A tyrosine on a β-strand is the landmark of this site, which also takes in neighbouring helices and loops. The target is a glutaredoxin domain-containing protein from Salvia splendens, or possibly one domain of it, and the binder is an 89-residue minibinder.

Target sequence: MSTCCMCHAVKRLFCGMGVSPTVYELDHDPMGRDIEAALSHLLGGAAAMPVVFVGGKLVGPMDRVMAAHIGGALVPLLKEAGRALALK

Starting binder: QYILRFEDDEVAIVSGSSEKSAEVFAAFLKYLENADDEEAREIVELFVDFEEEILELASKYYKDTLSPEGYERRMKRLKRLFERARRRQ

Folding the sequences together gives this model.
Amino acid sequence: MSTCCMCHAVKRLFCGMGVSPTVYELDHDPMGRDIEAALSHLLGGAAAMPVVFVGGKLVGPMDRVMAAHIGGALVPLLKEAGRALALK
Amino acid sequence: QYILRFEDDEVAIVSGSSEKSAEVFAAFLKYLENADDEEAREIVELFVDFEEEILELASKYYKDTLSPEGYERRMKRLKRLFERARRRQ
Repeated sequence: MSTCCMCHAVKRLFCGMGVSPTVYELDHDPMGRDIEAALSHLLGGAAAMPVVFVGGKLVGPMDRVMAAHIGGALVPLLKEAGRALALK
Repeated sequence: QYILRFEDDEVAIVSGSSEKSAEVFAAFLKYLENADDEEAREIVELFVDFEEEILELASKYYKDTLSPEGYERRMKRLKRLFERARRRQ
């Protein structure tokens, strides 16, 4: 329940910045168990959903995403991710 | 930290059931409590469509953790933040 509204808020944030995020619903993804296992390894424990990645780099759960937004760190990450994708 | 699965996504949101949902919400509330009113309002604006849900969850959390006076102050601030966010809509 709270994960749904948090996911909505993160989507709204990035759409407002001109980026359409890709959402992976682990409960419905055939690779969901494998993705959750990788997240648990990366995070050192059970994942706090939702988790956000920009250009494949971990930003974190919603509180860390909002802190990065207010602190001005998301725009540089998005610019770097956009450049990396363009070079492919 | 890097996951190759998501490197081709400008932004990837990984969603699913989590035993840590209550902890994430508590951390979110603590962030709002420490944010000034302008920052908190900007964040709350992202949730205006879920205002009732957020207030219900916050009410349950604050009743379990605060005195009646603390509860009233925190709920009043949160309601005011939503009211201000709606006016910008």

All structures and effects on binding here are a prediction model's estimates, and none has been measured. Substitutions are always in the binder. Each round is compared with the working design, the best so far, and its substitutions are judged together.

## Round 1

Q: What do p.Val11Trp, p.Ile13Leu, p.Val24Ser and p.Phe25Trp do to the starting design?

A: The variant ranks lower. On the binder's strand, Trp11 reaches more of the target, while Leu13 trades target Pro21 and Val23 for Cys7 and Pro50. In helix 2, Ser24 swaps packing on target Ala48 for a backbone hydrogen bond at target Met49, and Trp25 adds target Cys5. Binder Asp9 loses its hold on target Tyr24, which may outweigh the gains.

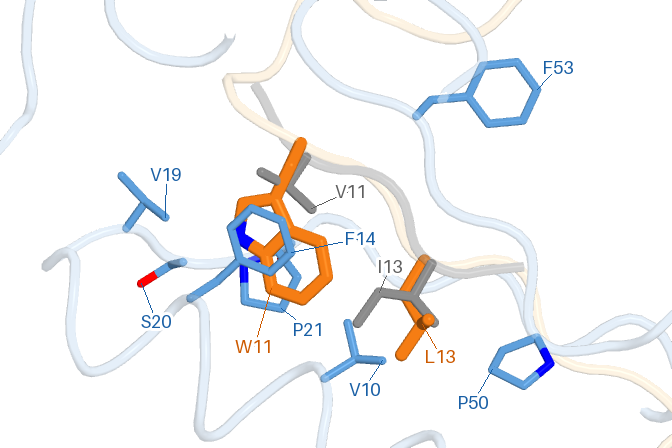
p.Val11Trp and p.Ile13Leu near target Val10, Phe14 and Pro21, with old side chains gray, new ones orange and target residues blue. These views use one predicted model apiece and draw its polar contacts as dashes; only those that persist from model to model count as bonds in the text.

## Round 2

Q: How do p.Gln1Tyr, p.Ile13Met, p.Phe50His and p.Glu53Tyr fare?

A: They are far inferior by the score, and the binder cannot be placed reliably. Branched Ile13 lies against target Val10, Pro21 and Val23, where flexible methionine may fit less snugly, but the cause remains open.

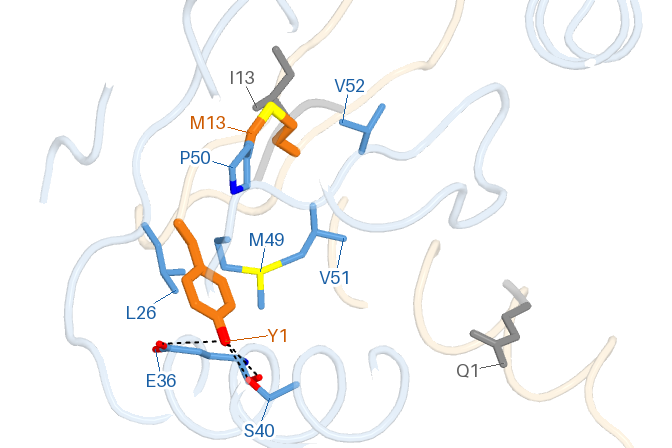
p.Ile13Met and p.Gln1Tyr, shown with target Met49, Pro50 and Val52.

## Round 3

Q: What follows from p.Gly16Ala, p.Leu46Gln, p.Phe50Glu and p.Glu53Gly?

A: The modelled interface deteriorates sharply, leaving no dependable pose. Binder Leu46 covers target Ala9, Leu13 and Met66, and Phe50 rests on target Cys5 and His8. Making both polar plausibly costs hydrophobic burial.

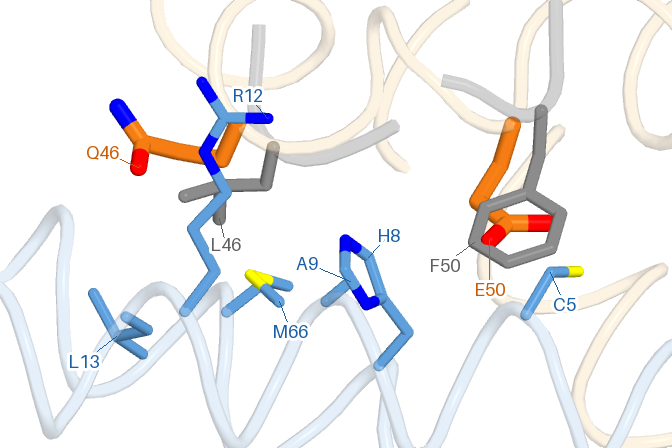
p.Leu46Gln and p.Phe50Glu laid onto the earlier pose, near target His8, Ala9 and Leu13.

## Round 4

Q: What about p.Tyr2Phe, p.Val11Lys, p.Glu45Phe and p.Phe47Leu?

A: The set is predicted to be very damaging, and its placement is uncertain. Lysine would bring a charge to the nonpolar patch of target Phe14, Val19 and Pro21. Leucine may underfill Phe47's place against target Cys5, Ala9 and Met62.

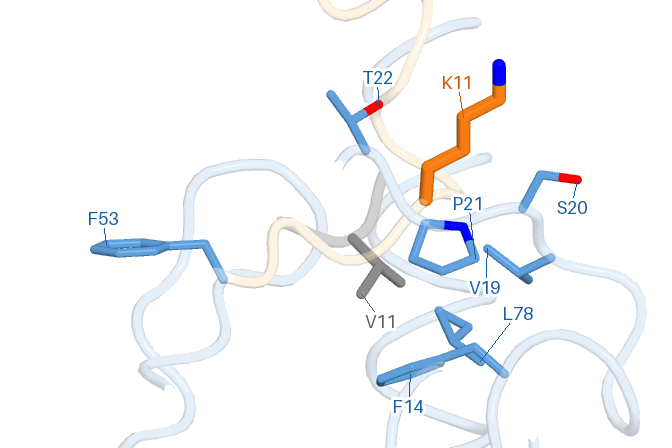
p.Val11Lys near target Phe14, Val19 and Pro21.

## Round 5

Q: Where do p.Ser17Asn, p.Glu39Leu, p.Leu46Lys and p.Glu53Ile leave the binder?

A: It ranks far lower, with no trustworthy pose. Ser17's hydrogen bonding to target Asp27 may be disturbed, and Lys46 would put a positive charge on a hydrophobic patch beside target Arg12.

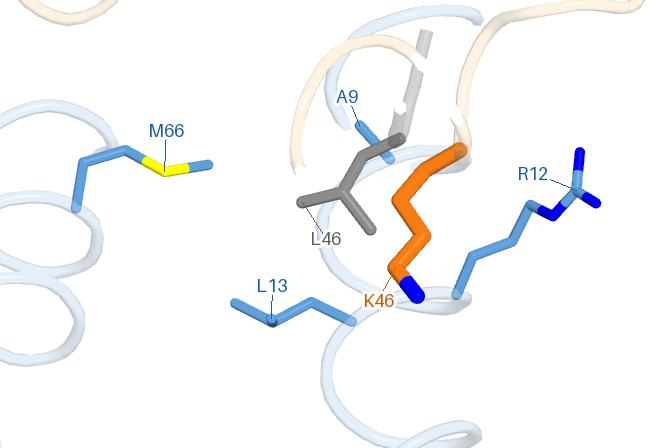
p.Leu46Lys near target Ala9, Arg12 and Leu13.

## Round 6

Q: What happens with p.Tyr2Pro, p.Val14Ala, p.Glu42Arg and p.Phe50Thr?

A: The modelled interface improves greatly, and all four enter the working design. Position 2 moves from target Gly56 to Asp34 and Ile35. Ala14 sheds packing on target Leu39, Met49 and Phe53 but keeps Leu26 and the backbone bond to Val51.

Arg42 settles against target Ile70, while Thr50 keeps target Cys5 and releases His8. Binder Phe28 gains target Met6 and Met66. Smaller side chains may let the binder seat better, though no single substitution can be credited.

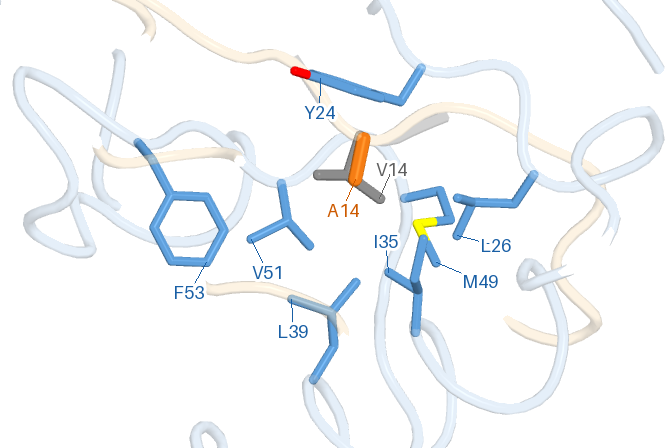
p.Val14Ala near target Leu26, Leu39, Val51 and Phe53.

## Round 7

Q: How does this design respond to p.Arg5Lys, p.Ile13Phe, p.Ser18Asp and p.Lys20Arg?

A: The modelled interaction gets much weaker. Lys5, although still positive, loses the salt bridge to target Asp29 and the packing on target Tyr24. Asp18 drops the hydrogen bond to the backbone of target Ala47. Phe13's wider contacts and Arg20's salt bridge to target Glu36 apparently do not compensate.

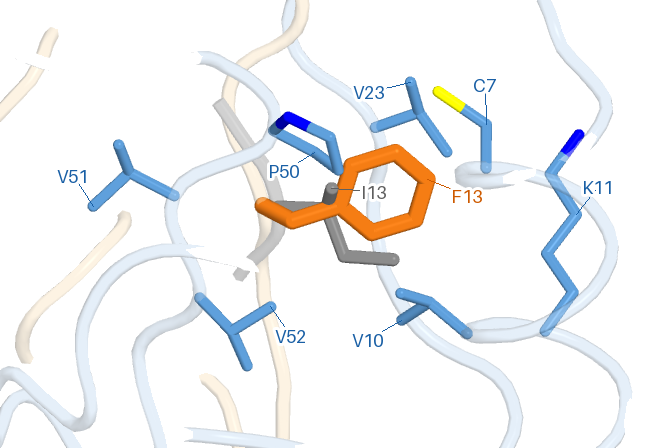
p.Ile13Phe near target Cys7, Val10, Val23 and Val52.

## Round 8

Q: What is the effect of p.Pro2Leu, p.Glu7Thr, p.Ala12Ser and p.Glu45Arg?

A: The variant is far inferior by the score. All four positions keep their partners, so the contacts explain little. Ser12 does put a hydroxyl against the ring of target Tyr24, while binder Asp9 loses packing there and binder Gln89 loses its hydrogen bond to target Arg12.

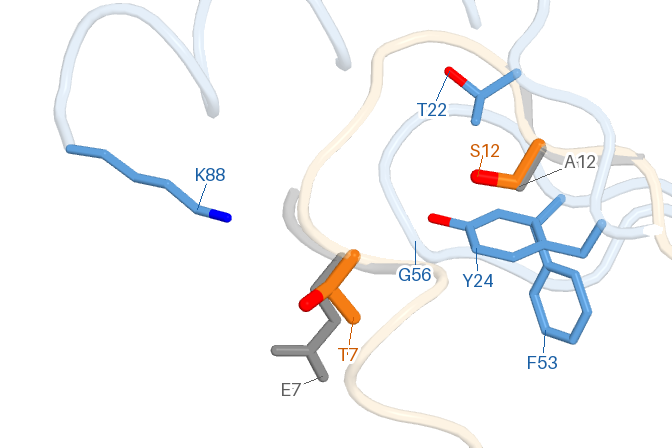
p.Ala12Ser and p.Glu7Thr near target Tyr24, Phe53 and Lys88.

## Round 9

Q: What comes of p.Ala12Leu, p.Ala14Met, p.Val24Trp and p.Ile43Phe?

A: They are predicted to be highly damaging, and no convincing pose emerges. Every side chain grows. Binder Ala12 and Ala14 lie where the backbone bonds to target Phe53 and Val51, so crowding is a plausible cause.

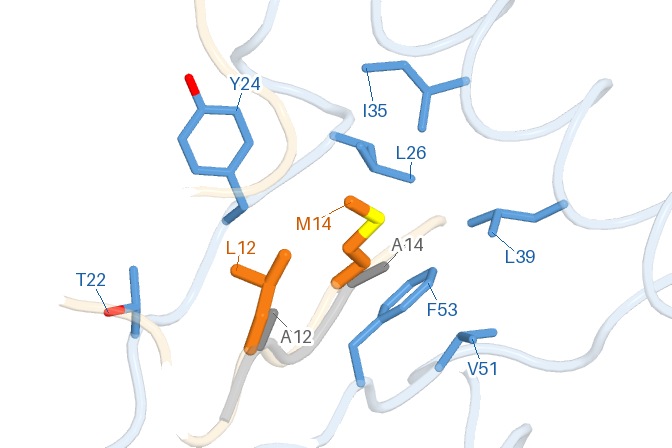
p.Ala14Met and p.Ala12Leu near target Tyr24, Leu26 and Phe53.

## Round 10

Q: How do p.Ser15Arg, p.Gly16Tyr, p.Ser18Val and p.Leu46Tyr compare?

A: They rank far lower. Arg15 forms a salt bridge with target Glu25, and Tyr16 and Tyr46 hydrogen-bond to target Glu36 and His69. However, Val18 loses the bond to target Ala47, and binder Lys20 leaves target Ala46 and Ala48. The added bulk may displace this binder loop.

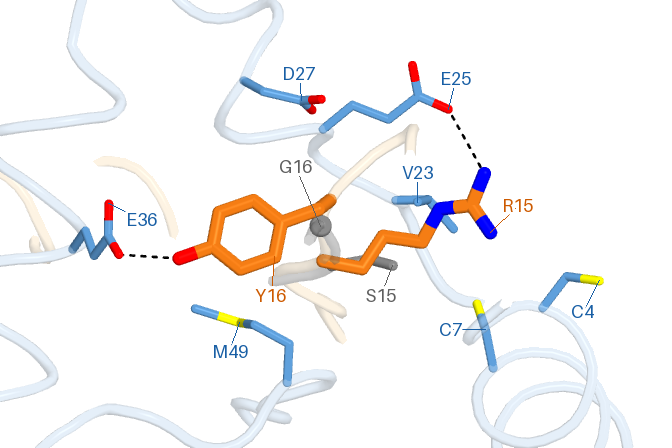
p.Ser15Arg and p.Gly16Tyr near target Glu25, Asp27 and Glu36.

## Round 11

Q: What do p.Ser15Pro, p.Lys20Arg, p.Glu39Ile and p.Arg42Gln bring?

A: The modelled interface deteriorates badly, and the binder's position becomes unclear. Ser15 makes backbone hydrogen bonds with target Tyr24 and Leu26. Proline lacks an amide hydrogen and probably disrupts that pairing.

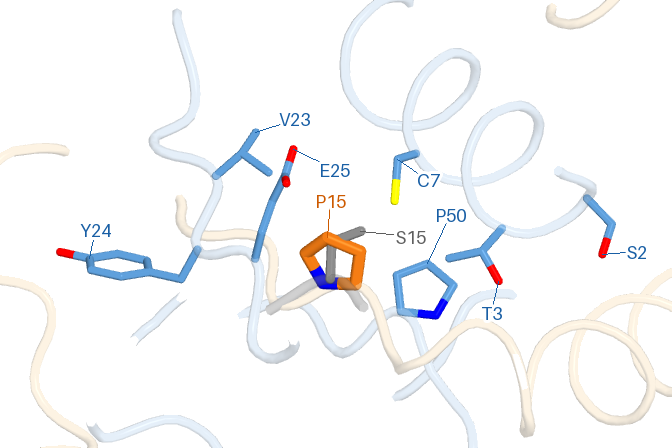
p.Ser15Pro near target Val23, Tyr24 and Glu25.

## Round 12

Q: What results from p.Arg5Ile, p.Ile43Val, p.Glu45Ala and p.Gln89Glu?

A: The modelled interaction becomes far weaker. Ile5 holds neither target Asp29 nor Tyr24, and binder Pro2 and Leu42's partner Ile3 lose packing on target Asp34 and Leu42 respectively, suggesting a loosened helix 1. Val43 and Ala45 keep their contacts, and Glu89 gains a salt bridge to target Arg12.

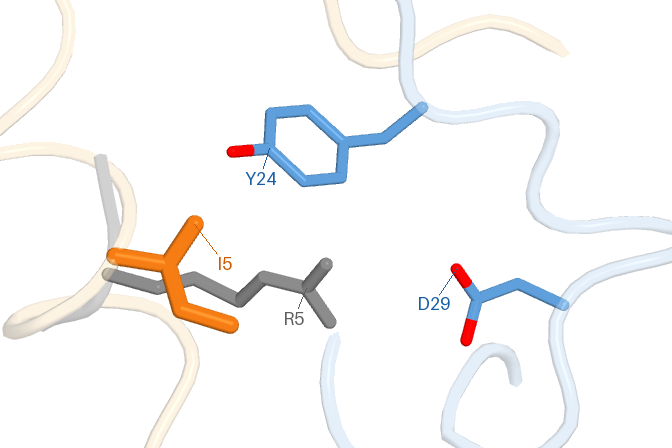
p.Arg5Ile near target Tyr24 and Asp29.

## Round 13

Q: What happens with p.Ile3Leu, p.Phe6Leu, p.Val11Asp and p.Asp49Glu?

A: The design ranks far lower and has no reliable placement. Asp11 would set a charge against target Phe14, Val19 and Pro21, while Leu6 removes an aromatic partner of target Tyr24 and Phe53. Either could contribute.

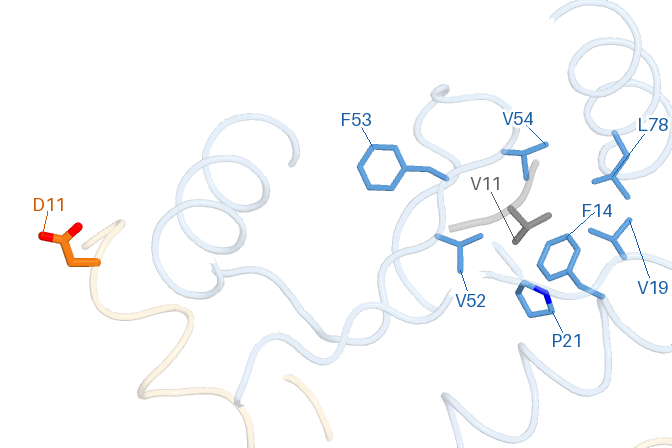
p.Val11Asp laid onto the earlier pose, near target Phe14, Val19 and Pro21.

## Round 14

Q: How does p.Ile3Leu fare alongside p.Glu23Arg, p.Tyr31Phe and p.Leu57Asn?

A: This combination is superior by the score and becomes the working design. Leu3 keeps target Phe53 and exchanges target Leu42 for Ala38 and Leu39. Phe31, lacking the hydroxyl, adds target Ile70 to Met66 and Ala67. Binder Arg5 and Phe6 gain target Ile35, and Arg42 bonds to the backbone of target His69.

Arg23 and Asn57 have little or no contact with the target, so better nonpolar packing is the likelier explanation. Leu3 alone evidently does not account for the previous round.

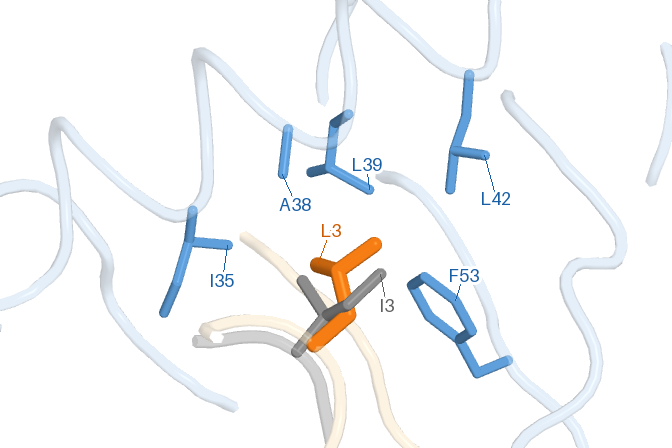
p.Ile3Leu near target Ala38, Leu39, Leu42 and Phe53.

## Round 15

Q: What do p.Arg5Gln, p.Phe6Leu, p.Ser17Gly and p.Phe28Tyr do?

A: The modelled interface deteriorates markedly. Gln5 stays on target Tyr24 but loses the Asp29 salt bridge, and both Gln5 and Leu6 release target Ile35. Gly17 retains only the backbone bond to target Asp27, while Tyr28 keeps its partners. The losses point mainly to helix 1.

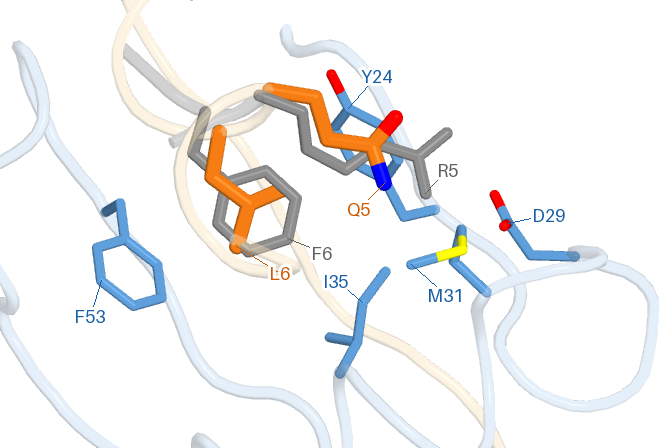
p.Arg5Gln and p.Phe6Leu near target Tyr24, Asp29 and Ile35.

## Round 16

Q: What follows from p.Val24Ala, p.Phe25Thr, p.Leu46Gln and p.Ile54Thr?

A: The variant ranks lower. Ala24 still meets target Ala48, but Thr25 loses target Ser2 and Thr54 only grazes target Cys5. Gln46 keeps target Ala9 and Leu13 and adds Met66, though a polar amide probably suits that surface less well.

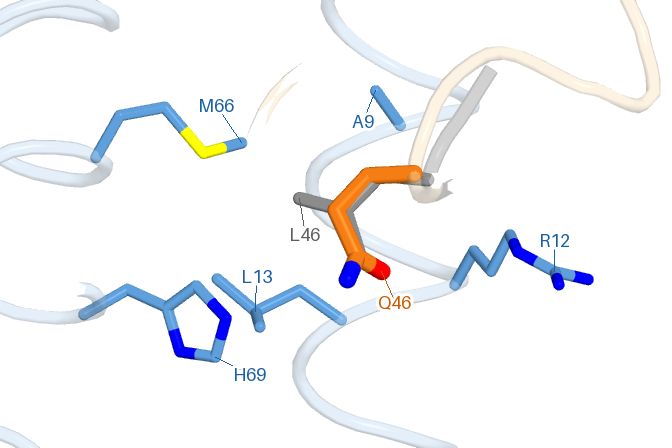
p.Leu46Gln near target Ala9, Leu13 and Met66.

## The resulting design

The best design comes from round 14 and also carries the substitutions of round 6. It ranks far higher than the start, and its interface is predicted with confidence.

Final binder: QPLLRFEDDEVAIASGSSEKSARVFAAFLKFLENADDEEARRIVELFVDTEEEILENASKYYKDTLSPEGYERRMKRLKRLFERARRRQ

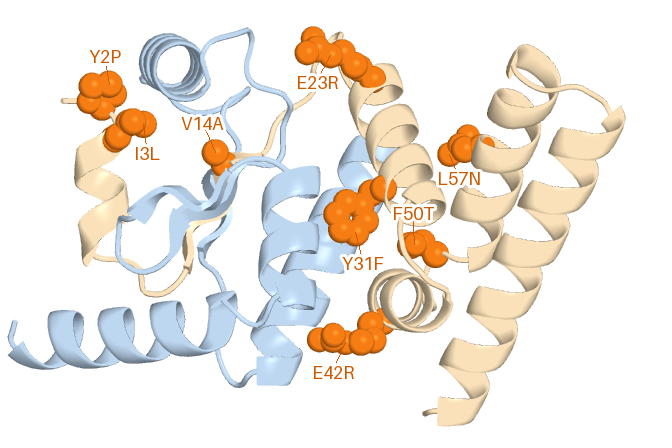
The final complex, with the target pale blue, the binder pale orange and side chains that differ from the start as orange spheres.

## What the target wants

The predictions favor a binder strand, residues 11 to 15, whose backbone pairs with target Thr22, Tyr24 and Leu26 on one side and Val51 and Phe53 on the other. It does best with branched hydrophobic residues at 11 and 13, alanines at 12 and 14, and serine at 15. In helix 1, binder Leu3 and Phe6 cover target Phe53, while Arg5 reaches target Asp29.

The target's helical face, including Met6, Ala9, Leu13, Met66 and Ile70, appears to prefer nonpolar partners: binder Phe25, Phe28, Phe31, Ile43, Leu46 and Phe47. Binder Asp9, Ser17 and Asp49 add polar links to target Tyr24, Asp27 and Arg12.

Since substitutions are only tested in groups, the cautions are inferences. The predictions disfavor charge at binder position 11, polar residues at 46, bulk or proline along the strand, and replacing Arg5. Extra contacts alone do not ensure a higher rank.